The starting design was an 89-residue minibinder that laid its second and fourth helices against a transcriptional regulator with an XRE-family helix-turn-helix domain, from Sphingobacteriaceae.

Target: MAAIEQYVIDFVIKLRDKHNLNQEDIATILGVKRTFITNVESAKNRAKYNLSHIDKLADHFGISPKDFLPEKSLIKE

Starting binder: SPKSVKEVLKELLKEIEEIIAAGIGPGEEPPPEEPNGNLVSDADIMLTLHHVLVTGSENARKKAVEMLKLASKATQRIAARMVRDMLAQ

Here is the predicted structure of the unmutated complex.
Amino acid sequence: MAAIEQYVIDFVIKLRDKHNLNQEDIATILGVKRTFITNVESAKNRAKYNLSHIDKLADHFGISPKDFLPEKSLIKE
Amino acid sequence: SPKSVKEVLKELLKEIEEIIAAGIGPGEEPPPEEPNGNLVSDADIMLTLHHVLVTGSENARKKAVEMLKLASKATQRIAARMVRDMLAQ
């Protein structure tokens, strides 16, 4: 799992916790099965969010898709 | 002389908008449920956009442009929105 994919997963967990929502609520927003969210958040990372998912979440929460990207470099020098 | 991150992002946005206007890419295909349905993964696109944002790298900008030529129109529009929002800060 690429570091940027894990950052996005962690951001969504924080975002749903901030809004007192659970995995099922995220699944409903995205129009996907609950098990997709479980697989994304799993330590084995059997699934991952794509840009369409990010765009839908951004629209729902009134933030920008850019907010899902880290501000610090993920590239170690 | 090196360009600023903001200048590189402005160039990137212009190039993405040109790709969209020219109709370059596979079109408005539904997103595949499996990553193997696309020649370029969304993760690679996100990582490359992140590189442009944090470094202003011309190589990252050029790479992002080539990836987006292979991406769906929906992905191209999302990328343009992300870059536009980065510039609006």

The binder's second helix ran from the target's Leu51 to its C-terminal tail, while the fourth crossed the target's Asp55, Pro65 and Lys66. All structures and outcomes here were computed, not measured. Each design was compared with its parent, the best binder up to that point, and every mutation was in the binder.

The first design put tyrosine in place of Asp42, which hydrogen-bonded to the backbone of the target's Leu51, and isoleucine in place of Arg81, which formed salt bridges with the target's Asp55 and Asp59. Predicted binding fell far below the parent's. No reliable pose emerged, perhaps because neither replacement could reproduce those polar contacts.

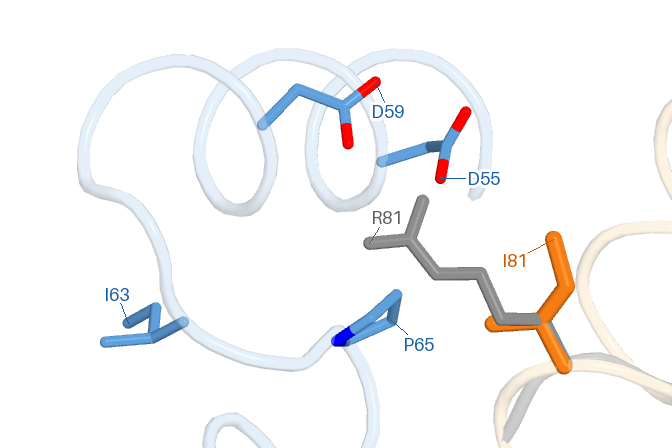
Isoleucine (orange) in place of Arg81 (gray), overlaid on the parent's pose near the target's Asp55, Asp59 and Pro65 (blue). In every panel, a dashed line is a polar contact in that particular model; some don't hold up in repeat predictions, and the text doesn't count them.

Next came valine in place of His50, which hydrogen-bonded to the backbone of the target's tail, and leucine in place of both Ile78 and Met82, which lay against the target's Leu51. The predicted consequence was greatly weakened binding. The model found no convincing placement, and valine's inability to form side-chain hydrogen bonds may have contributed.

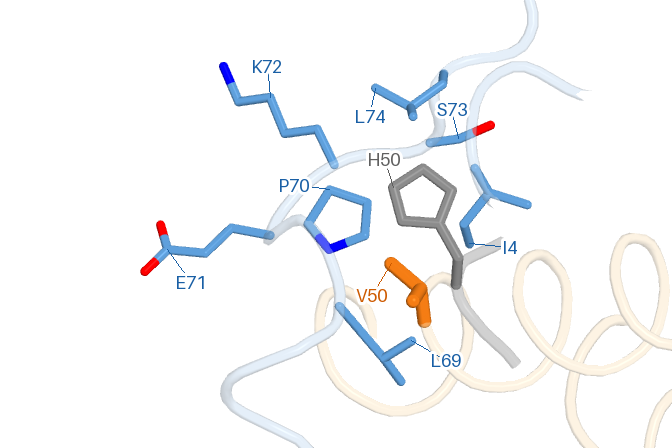
Valine in place of His50, beside the target's Ile4 and Leu69 through Leu74.

Valine in place of Ile45, which touched the target's Leu51, was paired with isoleucine in place of Met86, which touched its Lys66. This design likely tied with the parent, which was retained. Both hydrophobic replacements kept their partners, although some tail contacts slipped.

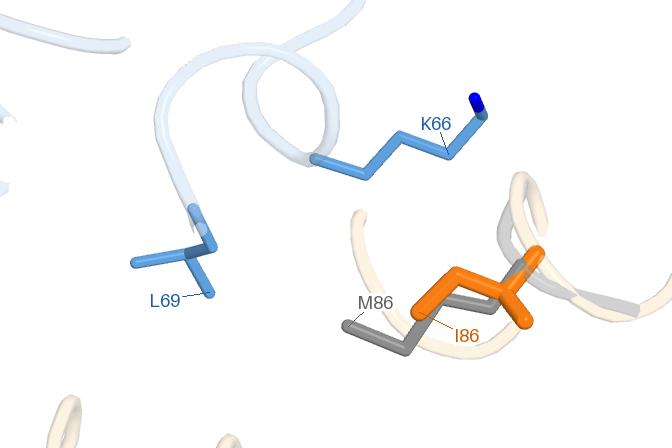
Isoleucine in place of Met86, near the target's Lys66 and Leu69.

Another design had tyrosine in place of Ala43, alanine in place of Arg81 and glutamate in place of Met86. The old residues met the target's Glu5, its Asp55 and Asp59, and its Lys66, respectively. Modelled binding was judged far worse. The binder shifted, and a new salt bridge from Glu86 to the target's Lys66 apparently could not offset the lost arginine contacts or the added bulk at position 43.

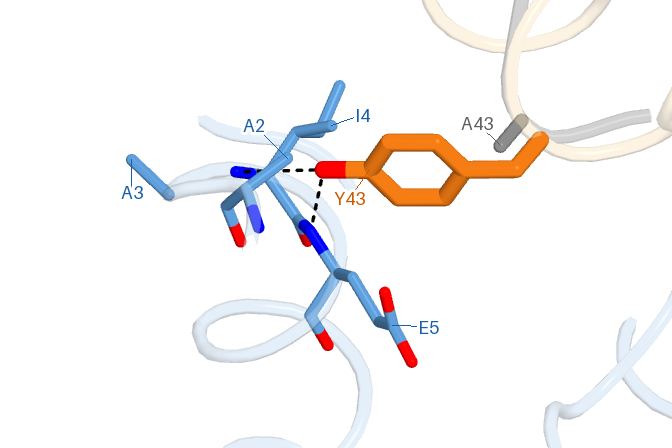
Tyrosine in place of Ala43, beside the target's Ile4 and Glu5.

Aspartate in place of Pro35, which had no steady contact, came with arginine in place of Ala43, by the target's Glu5, and phenylalanine in place of Met82, among its Leu51, Pro65, Lys66 and Leu69. These presumably made the binder far inferior to the parent. No dependable pose remained, possibly because the larger side chains crowded the interface.

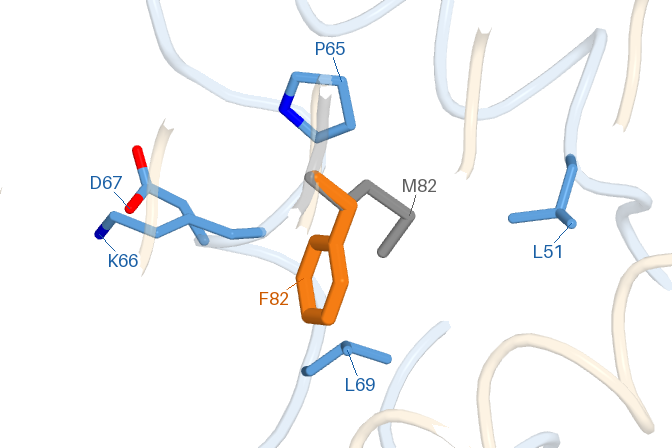
Phenylalanine in place of Met82, overlaid on the parent's pose near the target's Leu51, Pro65, Lys66 and Leu69.

The following design used phenylalanine in place of His50 at the target's tail, valine in place of Ile78 by its Leu51 and Asp55, and asparagine in place of Gln89 by its Lys66. The prediction was a large loss. Val78 kept its partners, but Asn89 lost contact, and Phe50 touched the tail without hydrogen bonding, suggesting that a ring alone could not do histidine's job.

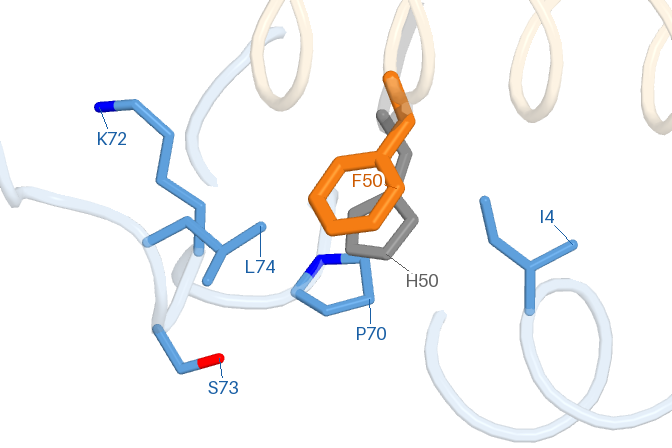
Phenylalanine in place of His50, near the target's Pro70, Lys72 and Leu74.

Valine in place of Ala79, which had no steady contact, was then combined with isoleucine in place of Met86, beside the target's Lys66. Predicted binding strengthened, and this became the parent. Val79 grazed the target's Leu51, Ile86 stayed on its Lys66, and the binder's Leu49 reached its Leu69. Better hydrophobic packing was a plausible cause, though neither mutation was tested alone.

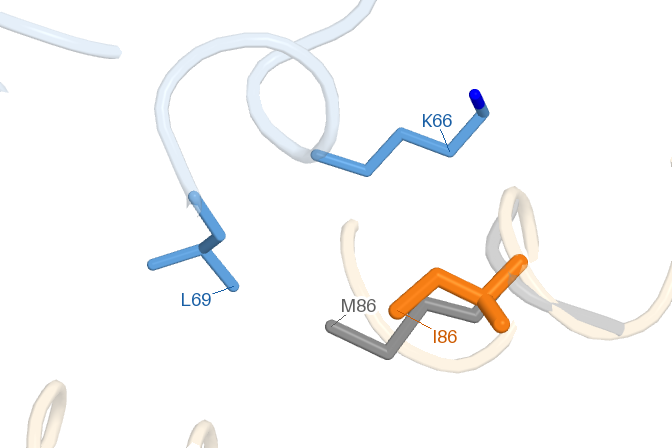
Isoleucine in place of Met86, with the target's Lys66 and Leu69.

The next design put asparagine in place of His50 at the target's tail, asparagine in place of Thr75, which brushed its Leu51, and lysine in place of Arg81, which paired with its Asp55. It likely beat the parent, and all three mutations were carried forward. The binder's Asn50 kept a hydrogen bond to the backbone of the target's Lys72, Asn75 settled against the target's Leu51, and Lys81 paired with its Asp55 and Asp59. The binder's Leu47 also reached the target's Leu74 and Ile75. Unlike earlier replacements at 50 and 81, these preserved polar interactions, which may have helped.

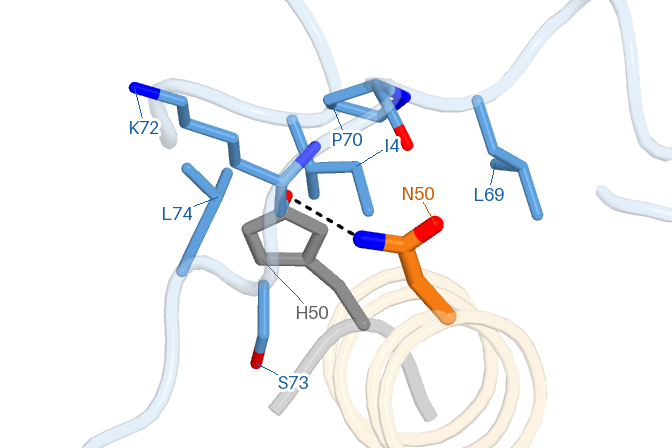
Asparagine in place of His50, near the target's Leu69, Lys72 and Leu74.

Valine in place of Ala43, by the target's Glu5, accompanied leucine in place of Val54, which rested on its Lys72 and Ser73. Computed binding was judged worse. The pose moved, and both Leu54 and Leu47 lost the target's tail, suggesting that the extra bulk fitted poorly.

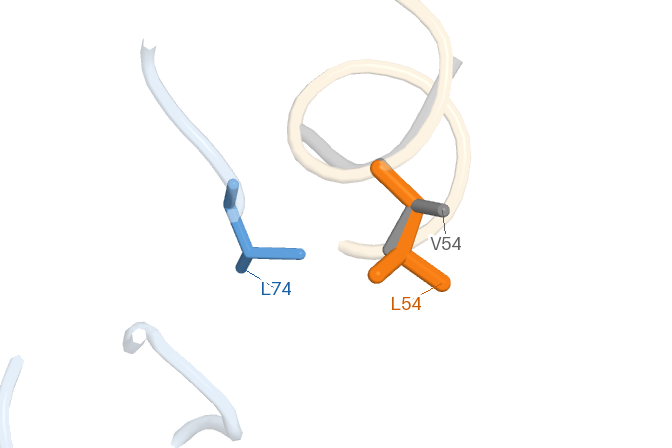
Leucine in place of Val54, with the parent overlaid on the new pose near the target's Leu74.

Then came glutamine in place of Asp42, isoleucine in place of Met46 and leucine in place of Ile86. The old residues contacted the target's Leu51 backbone, its Ile4, Leu51 and Ile54, and its Pro65 and Lys66, respectively. The design was presumably a far poorer binder. It had no credible pose, perhaps because glutamine lacked aspartate's charge and branched isoleucine lacked methionine's reach.

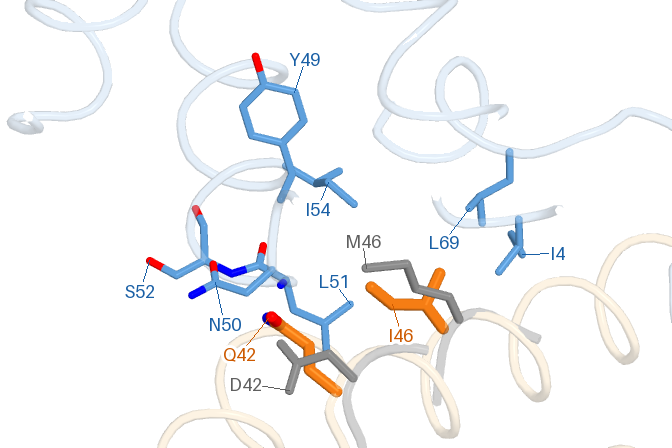
Isoleucine in place of Met46 and glutamine in place of Asp42, overlaid on the parent's pose near the target's Ile4, Asn50, Leu51 and Ile54.

Arginine in place of Met46, in that hydrophobic patch, was joined by threonine in place of Ile86, by the target's Pro65 and Lys66, and glutamate in place of Gln89, by its Ser64. The modelled result was a steep loss. The binder could not be placed reliably, and burying a charge at position 46 was a likely liability.

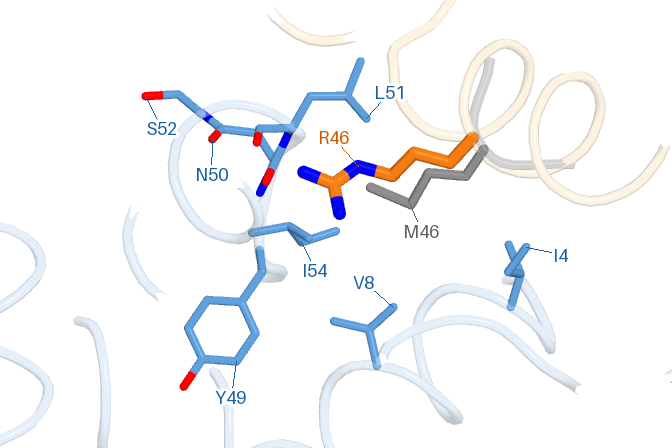
Arginine in place of Met46, overlaid on the parent's pose near the target's Ile4, Val8, Leu51 and Ile54.

Another design put asparagine in place of both Glu33 and Leu53, which grazed the target's Lys48 and its Lys66 and Leu69, respectively, and valine in place of Ile45, on its Leu51. Predicted binding was preserved, and the parent stayed. Neither asparagine held a contact and Val45 only brushed the target, suggesting that these positions were peripheral.

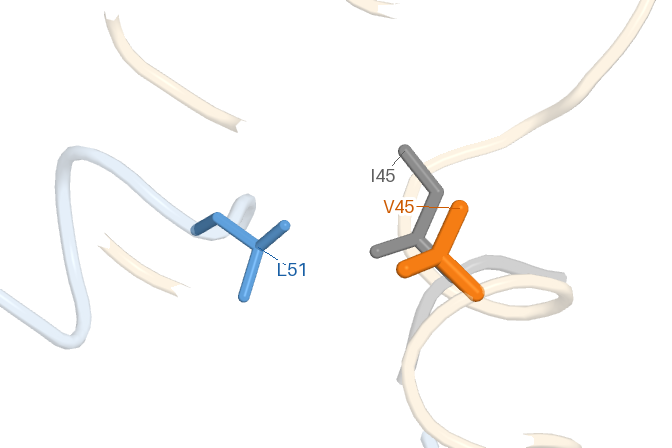
Valine in place of Ile45, beside the target's Leu51.

Asparagine in place of Asp42, arginine in place of Ile78 and leucine in place of Met82 changed residues that all touched the target's Leu51. This design likely lost to the parent by a wide margin. No trustworthy pose was found, plausibly because both charge and shape had changed around that leucine.

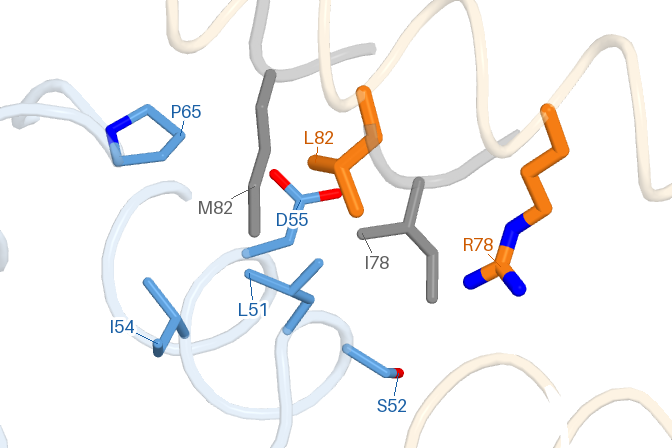
Leucine in place of Met82 and arginine in place of Ile78, near the target's Leu51, Asp55 and Pro65.

Next were glutamate in place of Val54, on the target's Lys72 and Ser73, leucine in place of Ile86, on its Pro65 and Lys66, and threonine in place of Gln89, on its Ser64. Predicted binding was judged much worse. Glu54 formed no salt bridge with the target's Lys72, and the binder's Asn50 lost its hydrogen bond there. A loosened hold on the tail may explain the drop.

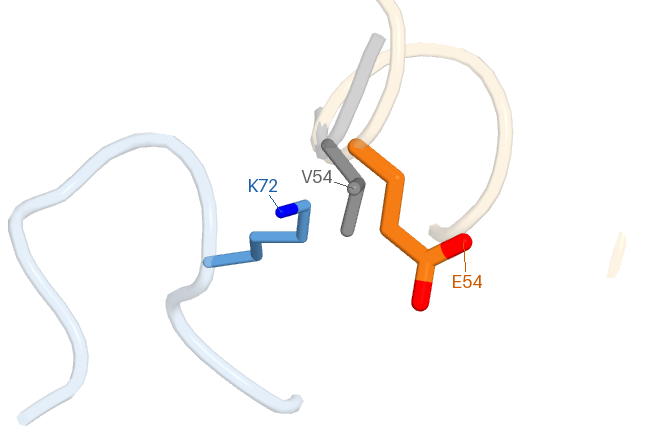
Glutamate in place of Val54, with the parent overlaid on the new pose near the target's Lys72.

Phenylalanine in place of Met46, in the hydrophobic patch, came with methionine in place of Ala60, which had no steady contact, and leucine in place of Asp85, which touched the target's Pro65 near its like-charged Asp55 and Asp59. The result was presumably an inferior binder. Phe46 added contact with the target's Leu69 and Met60 reached its Glu77, while Val54 lost its contact with the target's Ser73. These contacts did not clearly explain the decline.

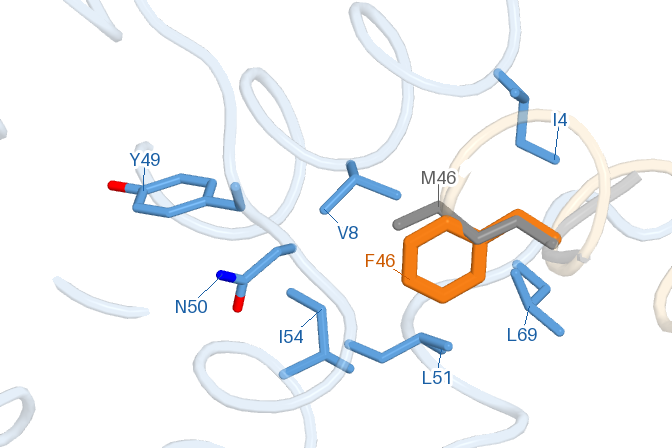
Phenylalanine in place of Met46, among the target's Ile4, Leu51, Ile54 and Leu69.

Isoleucine in place of Val79, which skimmed the target's Leu51, was paired with serine in place of Met82, which lay against its Leu51, Ile54, Asp55 and Pro65. The computed outcome was a large loss. The pose became uncertain, perhaps because small, polar serine left that surface uncovered.

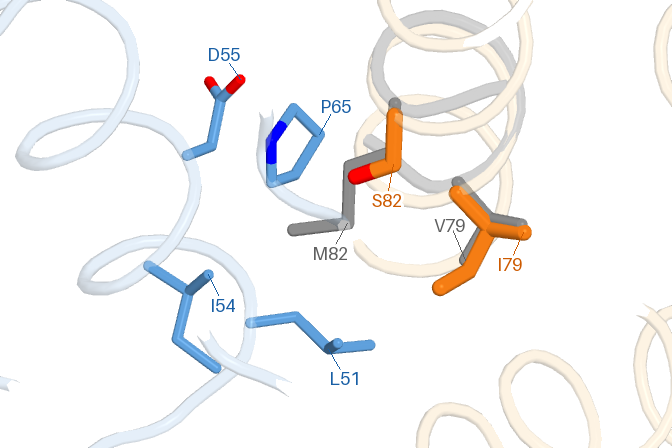
Serine in place of Met82 and isoleucine in place of Val79, overlaid on the parent's pose near the target's Leu51, Ile54 and Pro65.

Leucine in place of Asp42 and phenylalanine in place of the binder's Asn50 changed the residues bonded to the target's backbone at Leu51 and Lys72. Predicted binding weakened sharply. No reliable pose survived, consistent with neither side chain being able to hydrogen-bond.

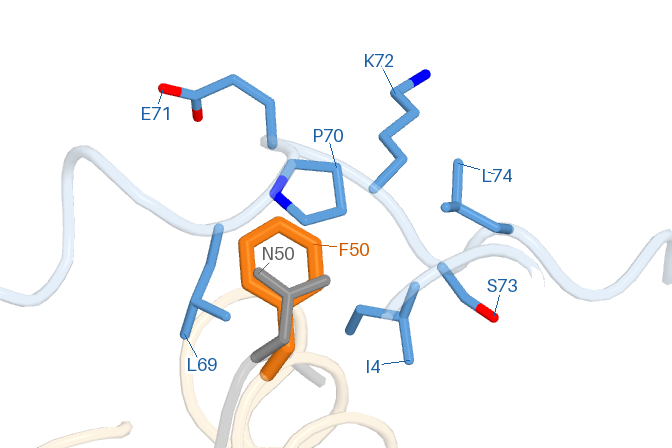
Phenylalanine in place of the binder's Asn50, near the target's Leu69, Pro70 and Lys72.

A further design put aspartate in place of both Glu33, which grazed the target's Lys48, and Ala74, which had no steady contact, and alanine in place of Ile86, on the target's Pro65 and Lys66. It likely won on binding and replaced the parent. Asp33 made no steady contact, Asp74 brushed the target's Ser52, and Ala86 still touched its Lys66. The binder's Arg77 took over from Lys81 in pairing with the target's Asp55. Asp74 may have helped position that arginine, but no mutation could be credited alone.

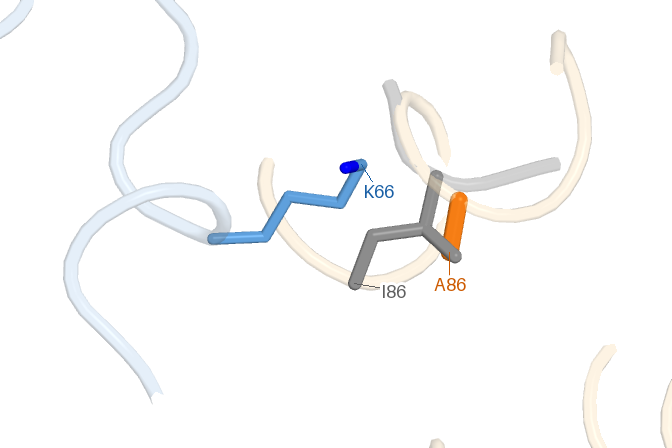
Alanine in place of Ile86, with the parent overlaid on the new pose near the target's Lys66.

That design was the best overall, with a confidently modelled interface and far better predicted binding than the start. It carried Asp33, Asn50, Asp74, Asn75, Val79, Lys81 and Ala86.

Final binder: SPKSVKEVLKELLKEIEEIIAAGIGPGEEPPPDEPNGNLVSDADIMLTLNHVLVTGSENARKKAVEMLKLASKDNQRIVAKMVRDALAQ

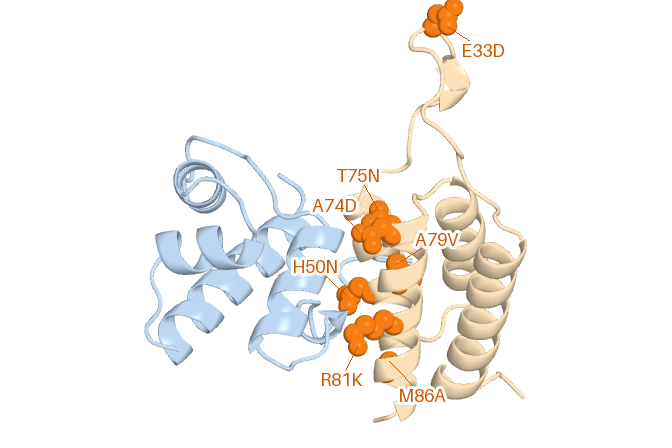
The final complex, with the target pale blue, the binder pale orange and the mutated side chains as orange spheres.

Because mutations came in groups, the lessons for individual positions remained inferences. The predictions favored a hydrophobic core of binder Met46, Ile78 and Met82 over the target's Leu51, Ile54, Pro65 and Leu69. They favored polar contacts around it: aspartate at binder position 42 for the target's Leu51 backbone, asparagine or histidine at 50 for its Lys72 backbone, and a positive side chain at 77 or 81 for its Asp55. Compact residues suited binder positions 43 and 54, while 45 and 86 tolerated smaller ones. The changes to avoid were replacing Asp42 or either core methionine, adding charge to the core, enlarging positions 43 or 54, and putting a nonpolar side chain at 50 or 81.